User: The target is a bacterial metallothionein: MSMTTAILESTLTCPQCGHARQETMPTDACQFFYECERCKTVLSPKAGDCCVFCSYGTVKCPPMQAQRGCCG

The starting antibody Fv is: VH: QVQLQQSGPRLVRPSQTLSLTCAISGDSITSSNVLWSWIRQSPSRGLEWLGRTKVSGFRYDDYAVSVKSRITVNPDTSRNQFTLQLNSVTPEDTALYYCARLYYEEEVPTLYFDYWGQGTLVTVSS VL: QSALTQPASVSGSPGQSITISCTGTSSGTVALYLLSWYQQHPDKAPKVLLYEVTKRPSGVSSRFSGSKSGNTASLTISGLQAEDQADYHCSSLLKNNEQVFGGGTKLTVL

Backbone model:
Amino acid sequence: MSMTTAILESTLTCPQCGHARQETMPTDACQFFYECERCKTVLSPKAGDCCVFCSYGTVKCPPMQAQRGCCG
Amino acid sequence: QVQLQQSGPRLVRPSQTLSLTCAISGDSITSSNVLWSWIRQSPSRGLEWLGRTKVSGFRYDDYAVSVKSRITVNPDTSRNQFTLQLNSVTPEDTALYYCARLYYEEEVPTLYFDYWGQGTLVTVSS
Amino acid sequence: QSALTQPASVSGSPGQSITISCTGTSSGTVALYLLSWYQQHPDKAPKVLLYEVTKRPSGVSSRFSGSKSGNTASLTISGLQAEDQADYHCSSLLKNNEQVFGGGTKLTVL
């Protein structure tokens, strides 16, 4: 049995304005910069995180879910 | 005071690999909140971002779609430098190549190139 | 086609104010809040003038100011001086995280 397929949807919550949006995450790359569609601020990961989904999303990015570590 | 010093050949034949080096002084390639970038400039296309790498913490590489099948940016932490490698060059790759440091802050919209190398004019010609 | 459009050239006389525009091609494709401006003298590397549309790094003259309206960011140079003659580039981020530059504007002083 293979491991479960990575979850590709994550709800990203903007720390500036609280806007939440469901996004489909890249499967083999990290999203480093992200523009909030509501307030237009641009986010980058918190210290110690590899991508915006790990910092502000409801699930980790697909590489982290697969235990491959962050894409680099 | 951060300085980026470029080196590399100025003439490359078509189909060969262009390799340039950017040496960093006054900063560490592993510094947080920076990405190490390559940008080129030509009369026909102006300034064109090629790619960037982040070495602190988790490695992050990103490349322009127009070149991503041919480009690699390689950090060398022991020498405090990073290289551009562009494969299969054509005369359209003739340009003035710059390395630059991209500074950013977490959770806020701060992002700009604060230090640039001196530029290396590379000609791709038979 | 470029995601950021600048006029090819502008000119002004010493002491005047001039404005250089940088327009995104369509709403939502370019992160205009991140927009930065660079000055480039002949045979020199670009140097940052403004970031986050309006902010100046330490050491940049207050004669350089920025603004944004709709899809257009603007660089204004007040009290124009001969040394302001240079190329000016705007830059920002695309949704796919690519950095984009406008085509550049050549400023001629008188």
């Amino acid at each position: 049995m293979s491991m479960t397929t990575a979850i590709l949807e994550s709800t990203l919550t903007c720390p500036q304005c609280g806007h939440a949006r469901q996004e489909t995450m890249p499967t083999d790359a990290c999203q480093f910069f992200y523009e909030c569609e509501r307030c237009k601020t641009v986010l980058s990961p918190k210290a110690g995180d590899c991508c915006v989904f790990c910092s502000y999303g409801t699930v980790k990015c697909p590489p982290m879910q697969a235990q491959r570590g962050c894409c680099g | 005071q951060v300085q980026l010093q470029q080196s590399g050949p100025r003439l490359v034949r078509p189909s060969q690999t262009l390799s340039l080096t950017c040496a960093i002084s006054g900063d560490s390639i592993t510094s947080s909140n920076v990405l190490w970038s390559w940008i080129r400039q030509s009369p026909s296309r102006g300034l064109e971002w090629l790619g960037r790498t982040k070495v602190s913490g988790f490695r992050y590489d990103d490349y322009a779609v127009s070149v991503k099948s041919r480009i690699t940016v390689n950090p060398d932490t022991s020498r405090n430098q990073f290289t551009l490698q562009l494969n299969s060059v054509t005369p359209e790759d003739t340009a003035l190549y710059y390395c630059a440091r991209l500074y950013y802050e977490e959770e806020v919209p701060t992002l700009y190139f604060d230090y640039w190398g001196q530029g290396t004019l590379v000609t791709v010609s038979s | 086609q470029s995601a950021l459009t600048q006029p090819a050239s502008v000119s002004g006389s010493p002491g005047q104010s001039i404005t250089i525009s940088c327009t995104g091609t369509s709403s939502g494709t370019v992160a205009l809040y991140l927009l930065s401006w660079y000055q480039q003298h002949p045979d020199k590397a670009p140097k940052v003038l403004l970031y986050e549309v309006t902010k100046r790094p330490s050491g940049v003259s207050s004669r350089f100011s920025g603004s944004k309206s709709g899809n257009t960011a603007s660089l204004t140079i007040s009290g124009l001086q001969a040394e302001d003659q240079a190329d000016y580039h705007c830059s920002s981020l695309l949704k796919n995280n690519e950095q984009v530059f406008g085509g550049g504007t050549k400023l001629t002083v008188l």

Where do they meet?

Reply: All structures and binding outcomes here are computed, not measured. H: and L: mark the heavy and light chains, each numbered sequentially; unprefixed residues are the target's.

The site centres on two aromatic loop residues. Phe32 meets H:Lys54, H:Tyr60 and H:Tyr104, while Phe33 meets H:Leu35, H:Tyr104, H:Leu111, L:Leu93 and L:Asn97. Nearby, CDR-L1 rests against the strand carrying Lys40 and Val42.

User: How do H:R59M and L:A31Y change binding?

Reply: They leave predicted binding about as is. L:Tyr31 rests against Glu35, which alanine only grazes, and H:Met59 stays peripheral, like the arginine. The starting design remains the parent, the design each new candidate builds on.

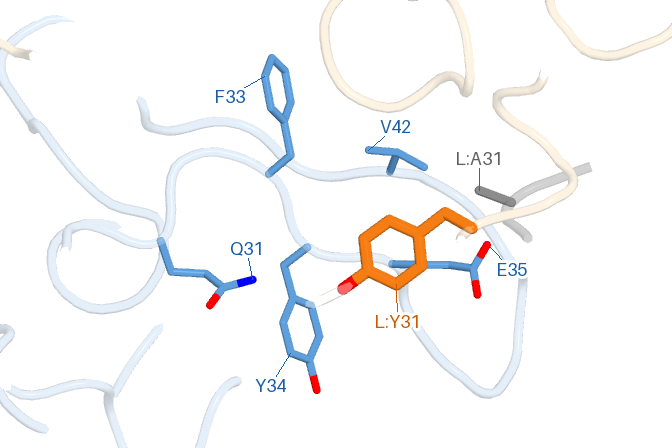
L:A31Y near Glu35 and Val42, with the old side chain gray, the new one orange and target residues blue. In every panel, a dashed line is a polar contact in that particular model; the description keeps to bonds found in a majority of the models.

User: Is a candidate with H:L35N and H:E107K going to bind worse?

Reply: No, about equally, by prediction. H:Asn35 gives up most of leucine's contact with Phe33. H:Lys107 leaves Lys46 for Gln16, and its backbone hydrogen-bonds to Thr41 and Val42. The losses and gains may cancel.

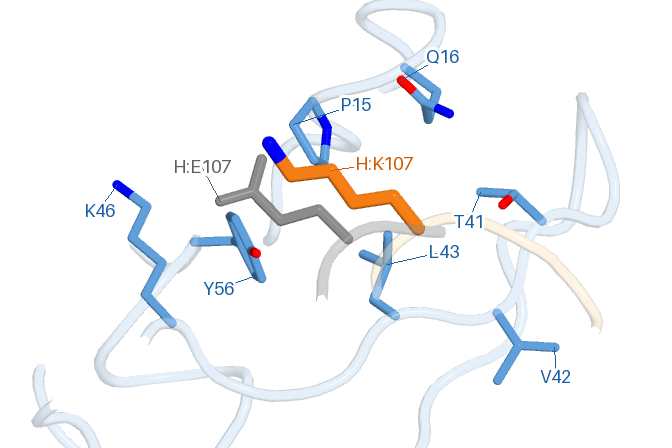
H:E107K with Gln16, Thr41, Val42 and Lys46.

User: Does H:Y104D outperform the parent?

Reply: No, it is predicted to underperform. The CDR-H3 tyrosine lies against Phe32, Phe33 and Ser44, which aspartate hardly reaches, and H:Leu35 also loses Phe33. A short, charged side chain probably makes a poor cover for this aromatic patch.

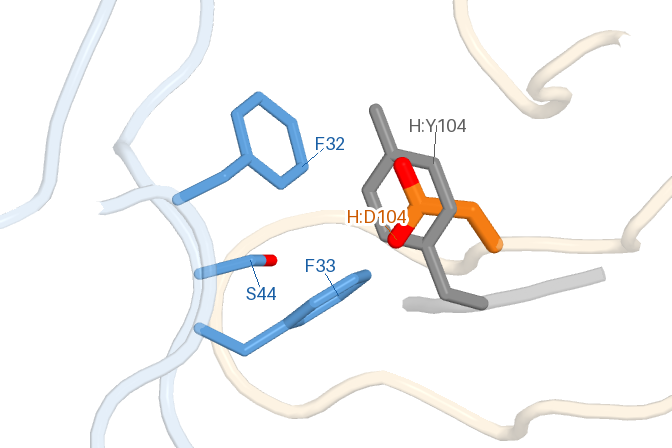
H:Y104D with Phe32, Phe33 and Ser44.

User: Would L:A31K be expected to raise or lower binding?

Reply: Neither, most likely. Lysine reaches Glu35, and CDR-H3 gains hydrogen bonds to Gln16 and Val42. The contacts do not explain why this brings no advantage.

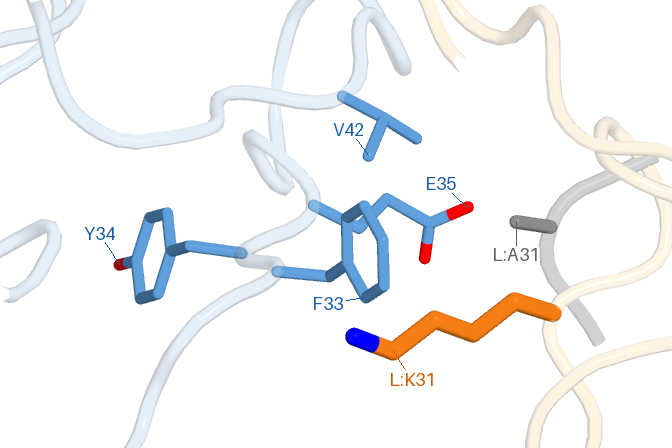
L:A31K with Tyr34, Glu35 and Val42.

User: What does L:L93R do to binding?

Reply: It sharply erodes predicted binding. The CDR-L3 leucine sits against Phe33, but the mutant cannot be placed reliably on the target, so its contacts are unknown. Burying a charge beside that ring is one plausible cost.

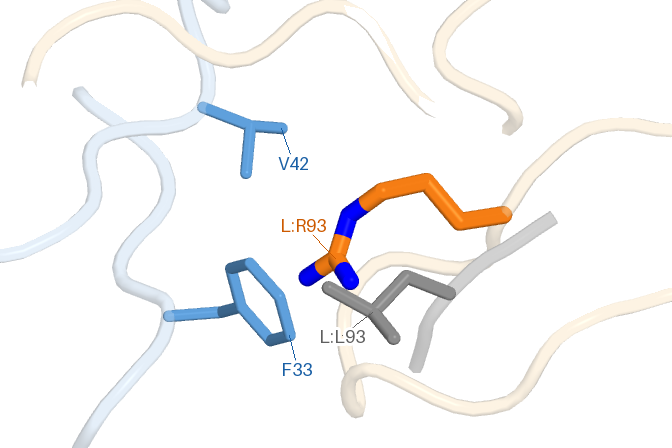
L:L93R with Phe33 and Val42.

User: Will H:L35M with L:Y33N bind worse?

Reply: No, better, according to the prediction, and this candidate becomes the parent. Flexible H:Met35 in CDR-H1 reaches both Phe32 and Phe33, where leucine meets only Phe33. L:Asn33 replaces tyrosine's packing against Lys40 with a hydrogen bond to its backbone. Either mutation, or both, could be responsible.

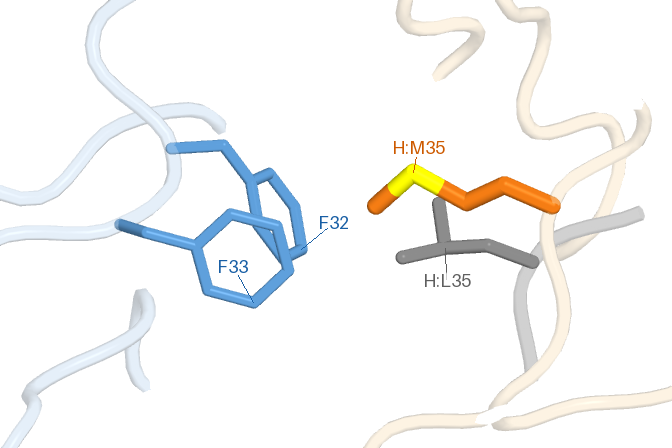
H:L35M with Phe32 and Phe33.

User: Does H:V108I with L:V30I beat this parent?

Reply: No, they are predicted to perform alike. Before and after, H:108 only brushes Val42 and L:30 only brushes Glu35, so the extra carbons seem to find little to do.

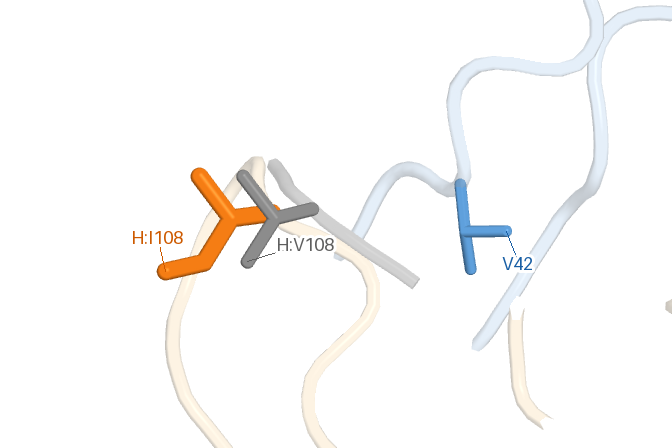
H:V108I with Val42.

User: Should H:E107D with H:L111G raise or lower binding?

Reply: Lower it, the prediction says. H:Asp107 loses the backbone hydrogen bond to Thr41, and H:Gly111 loses leucine's contact with Phe33, as does H:Tyr104. Glycine may uncover the ring and loosen CDR-H3, though the two mutations cannot be judged separately.

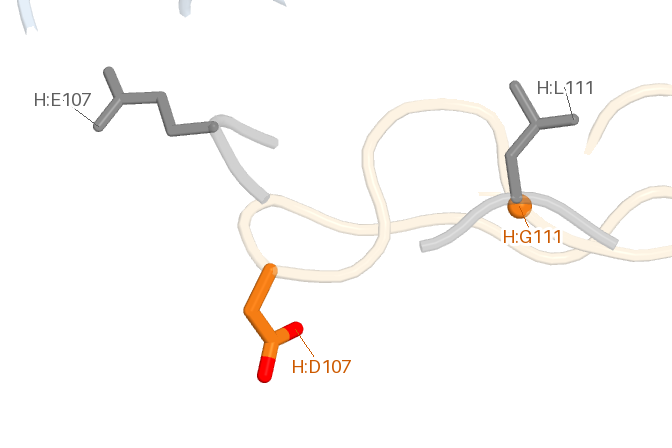
H:E107D and H:L111G, with the old binder laid onto the new pose and no target residue close enough to draw.

User: How do L:L34Y and L:N97Q affect binding?

Reply: They boost predicted binding, and both carry forward. L:Tyr34 keeps the Val42 contact, hydrogen-bonds to its backbone and reaches Thr41. The longer L:Gln97 retains asparagine's hydrogen bonds to the Phe32 and Phe33 backbone, adds one to that of Cys30, and shifts its packing from Phe33 to Gln31. CDR-H3 also gains bonds to Ser44, so the benefit may be shared.

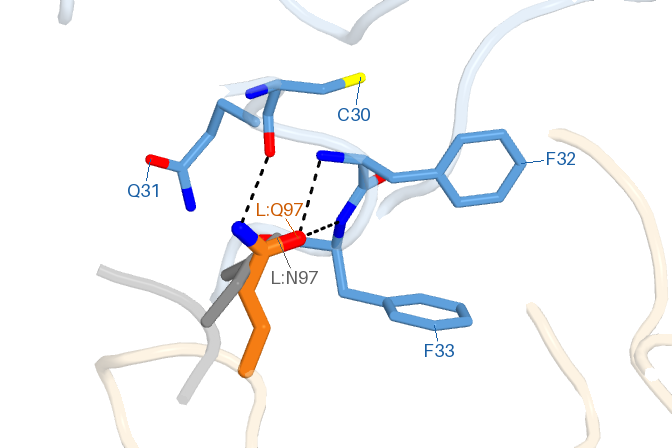
L:N97Q with Cys30, Gln31, Phe32 and Phe33.

User: Is H:V108I alone going to bind worse than this parent?

Reply: No, about equally, as modelled. Valine now touches Gln16 and Thr41, and isoleucine simply does the same.

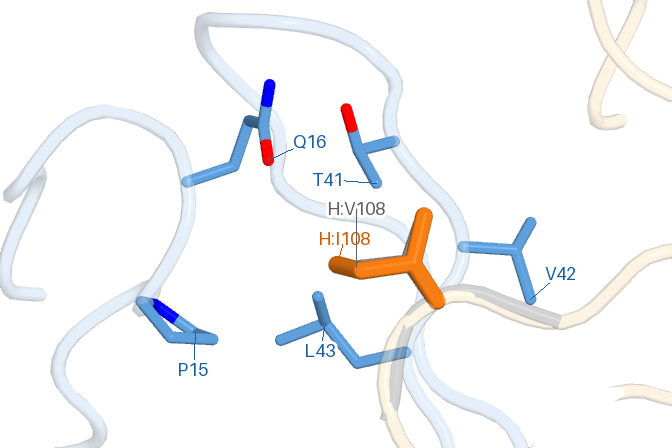
H:V108I with Gln16, Thr41 and Val42.

User: Does H:L102M with H:P109L outperform the parent?

Reply: No, their computed binding is similar. H:Met102 turns a glancing contact with Phe33 into a fuller one. H:Leu109 gains a backbone hydrogen bond with Val42 but loses proline's contacts with Leu43 and Ser44, possibly an even trade.

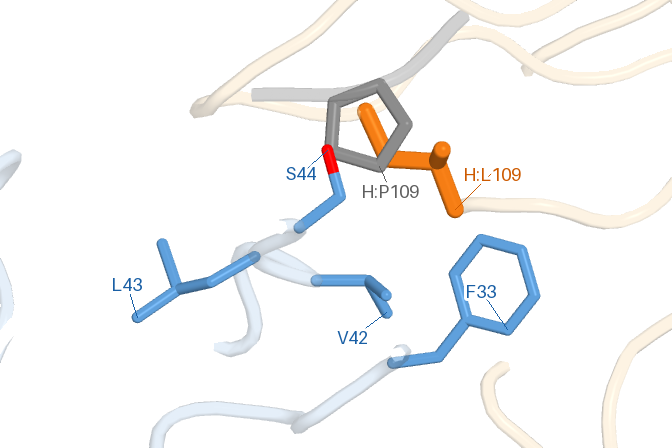
H:P109L with Phe33, Val42, Leu43 and Ser44.

User: Would H:L102T with L:K95Y raise or lower binding?

Reply: The pair is expected to lower it greatly. H:Leu102 only skims Phe33 and L:Lys95 only skims Gln31, and neither replacement holds a lasting contact. Such small losses do not explain so large a drop.

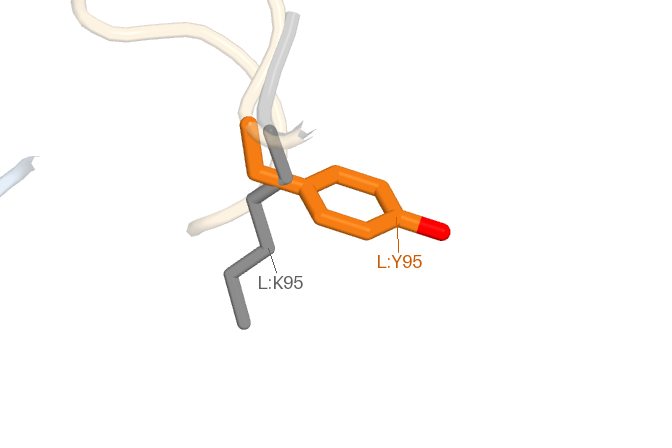
L:K95Y, with no target residue near enough to draw.

User: Briefly, how does L:N33L change binding?

Reply: It severely erodes predicted binding. Leucine leans on Lys40, which asparagine scarcely touches in this parent, but H:Glu106 loses Ala47 and H:Glu107 loses its hydrogen bonds with Ser44. A hydrophobic group here may shift the fit at CDR-H3's expense.

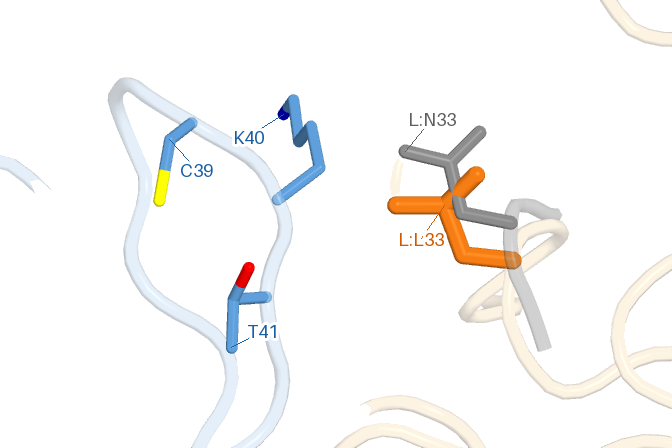
L:N33L with Cys39, Lys40 and Thr41.

User: Will H:Y60W bind worse?

Reply: No, it is predicted to bind about equally. Tryptophan keeps the CDR-H2 tyrosine's contacts with Cys30 and Phe32 and adds Phe33. Either aromatic side chain appears sufficient.

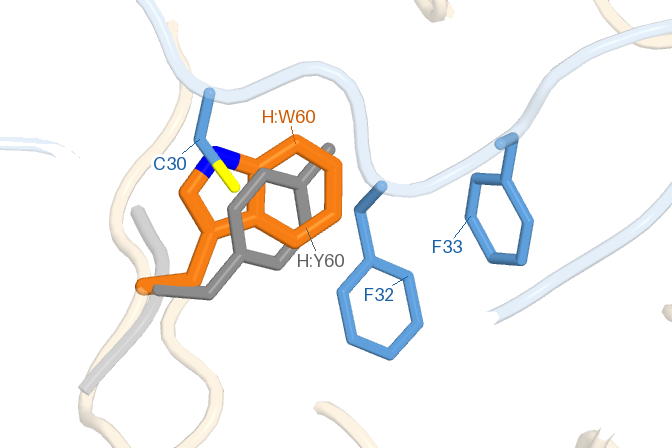
H:Y60W with Cys30, Phe32 and Phe33.

User: Does H:P109V outperform the parent?

Reply: Yes, it is predicted to, and it becomes the new parent. Valine preserves proline's contacts with Phe33, Val42, Leu43 and Ser44 and adds a backbone hydrogen bond with Val42, plausibly through the amide hydrogen that proline lacks. The earlier H:Leu109 makes that bond too but sacrifices packing, so having both may be what matters. The gain comes despite H:Glu105 losing Ser44 and H:Leu111 losing Phe33.

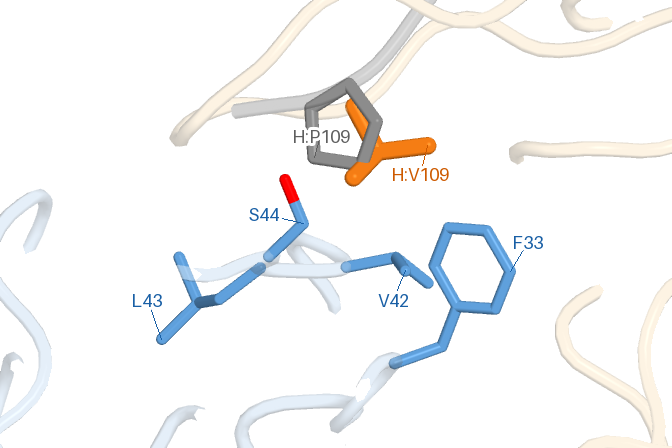
H:P109V with Phe33, Val42, Leu43 and Ser44.

User: Would H:V108I with L:Y34V be expected to raise or lower binding?

Reply: Raise it, most likely, so both are kept. H:Ile108 holds Thr41 but drops Gln16. L:Val34 still touches Val42, without tyrosine's hydrogen bond or Thr41 contact, while L:Asn33 regains its bond to the Lys40 backbone. Since H:V108I is neutral in an earlier parent, the smaller L:Val34 may be letting CDR-L1 settle, but no candidate isolates it.

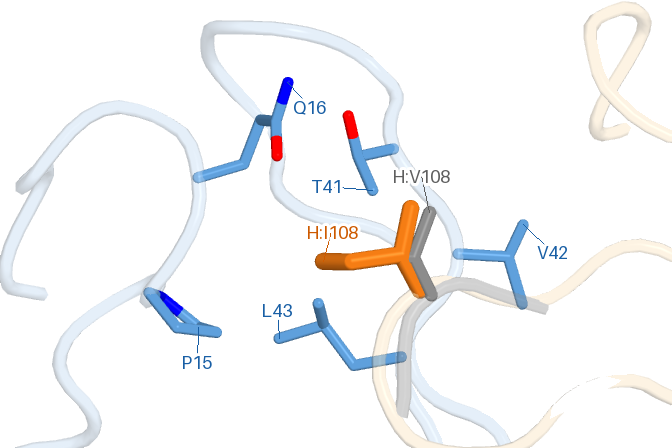
H:V108I with Pro15, Gln16 and Thr41.

User: How do H:E107W and H:I108R change binding?

Reply: They erode predicted binding. H:Trp107 keeps the backbone bonds with Ser44 but swaps Lys46 for Pro15 and Gln16, and H:Arg108 still meets Thr41. Losing an acid near Lys46 might matter, but the earlier candidate with H:Lys107 holds level, so the cause is unclear.

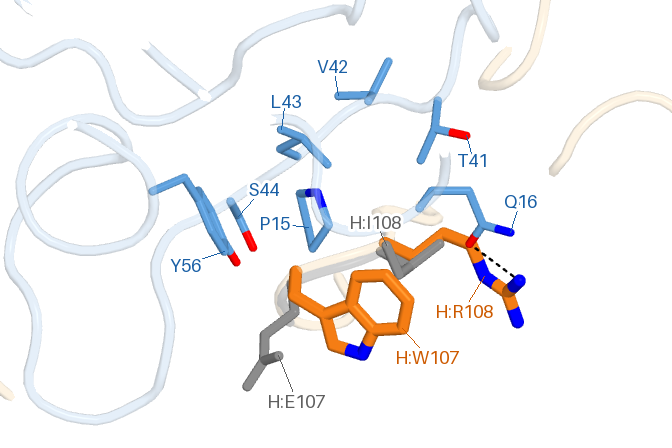
H:E107W and H:I108R with Pro15, Gln16, Thr41 and Ser44.

User: Which design is best overall?

Reply: The one carrying H:L35M, H:V108I, H:P109V, L:Y33N, L:L34V and L:N97Q. It is predicted to bind far better than the start, with a confidently modelled interface.

Its sequence is: VH: QVQLQQSGPRLVRPSQTLSLTCAISGDSITSSNVMWSWIRQSPSRGLEWLGRTKVSGFRYDDYAVSVKSRITVNPDTSRNQFTLQLNSVTPEDTALYYCARLYYEEEIVTLYFDYWGQGTLVTVSS VL: QSALTQPASVSGSPGQSITISCTGTSSGTVALNVLSWYQQHPDKAPKVLLYEVTKRPSGVSSRFSGSKSGNTASLTISGLQAEDQADYHCSSLLKNQEQVFGGGTKLTVL

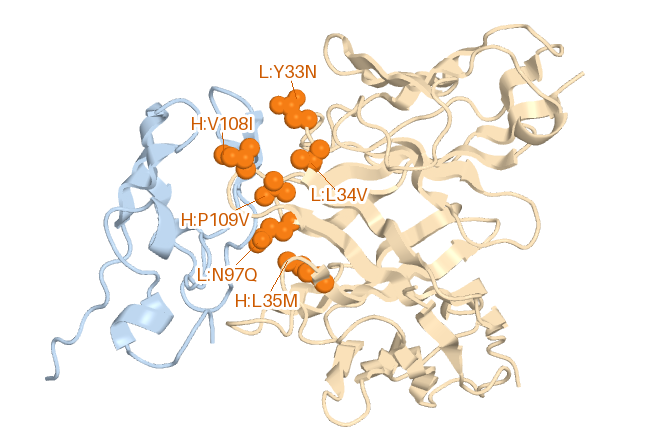
The whole final complex, with the target pale blue, the binder pale orange and side chains that differ from the start as orange spheres.

User: What does this target want from a binder?

Reply: The predictions favor a largely hydrophobic cover over Phe32 and Phe33: methionine at H:35, an aromatic ring at H:60, tyrosine at H:104 and leucine at L:93. Alongside it, H:Phe58 lies against Gly48 through Cys50 and Cys70.

They also favor hydrogen bonds to the target's backbone. The side-chain amides of L:Gln97 and L:Asn33 reach the Cys30 to Phe33 loop and Lys40 respectively, while the CDR-H3 backbone pairs with Val42 and Ser44. Compact, branched side chains suit the Thr41 to Leu43 strand, most clearly H:Val109, with H:Ile108 and L:Val34 supported as a pair.

They disfavor aspartate at H:104, arginine at L:93 and leucine at L:33, as well as the pairs H:E107D with H:L111G, H:L102T with L:K95Y, and H:E107W with H:I108R. Extra contact at the rim, as at L:31, brings little, so avoid trading the aromatic cover or the backbone pairing for it.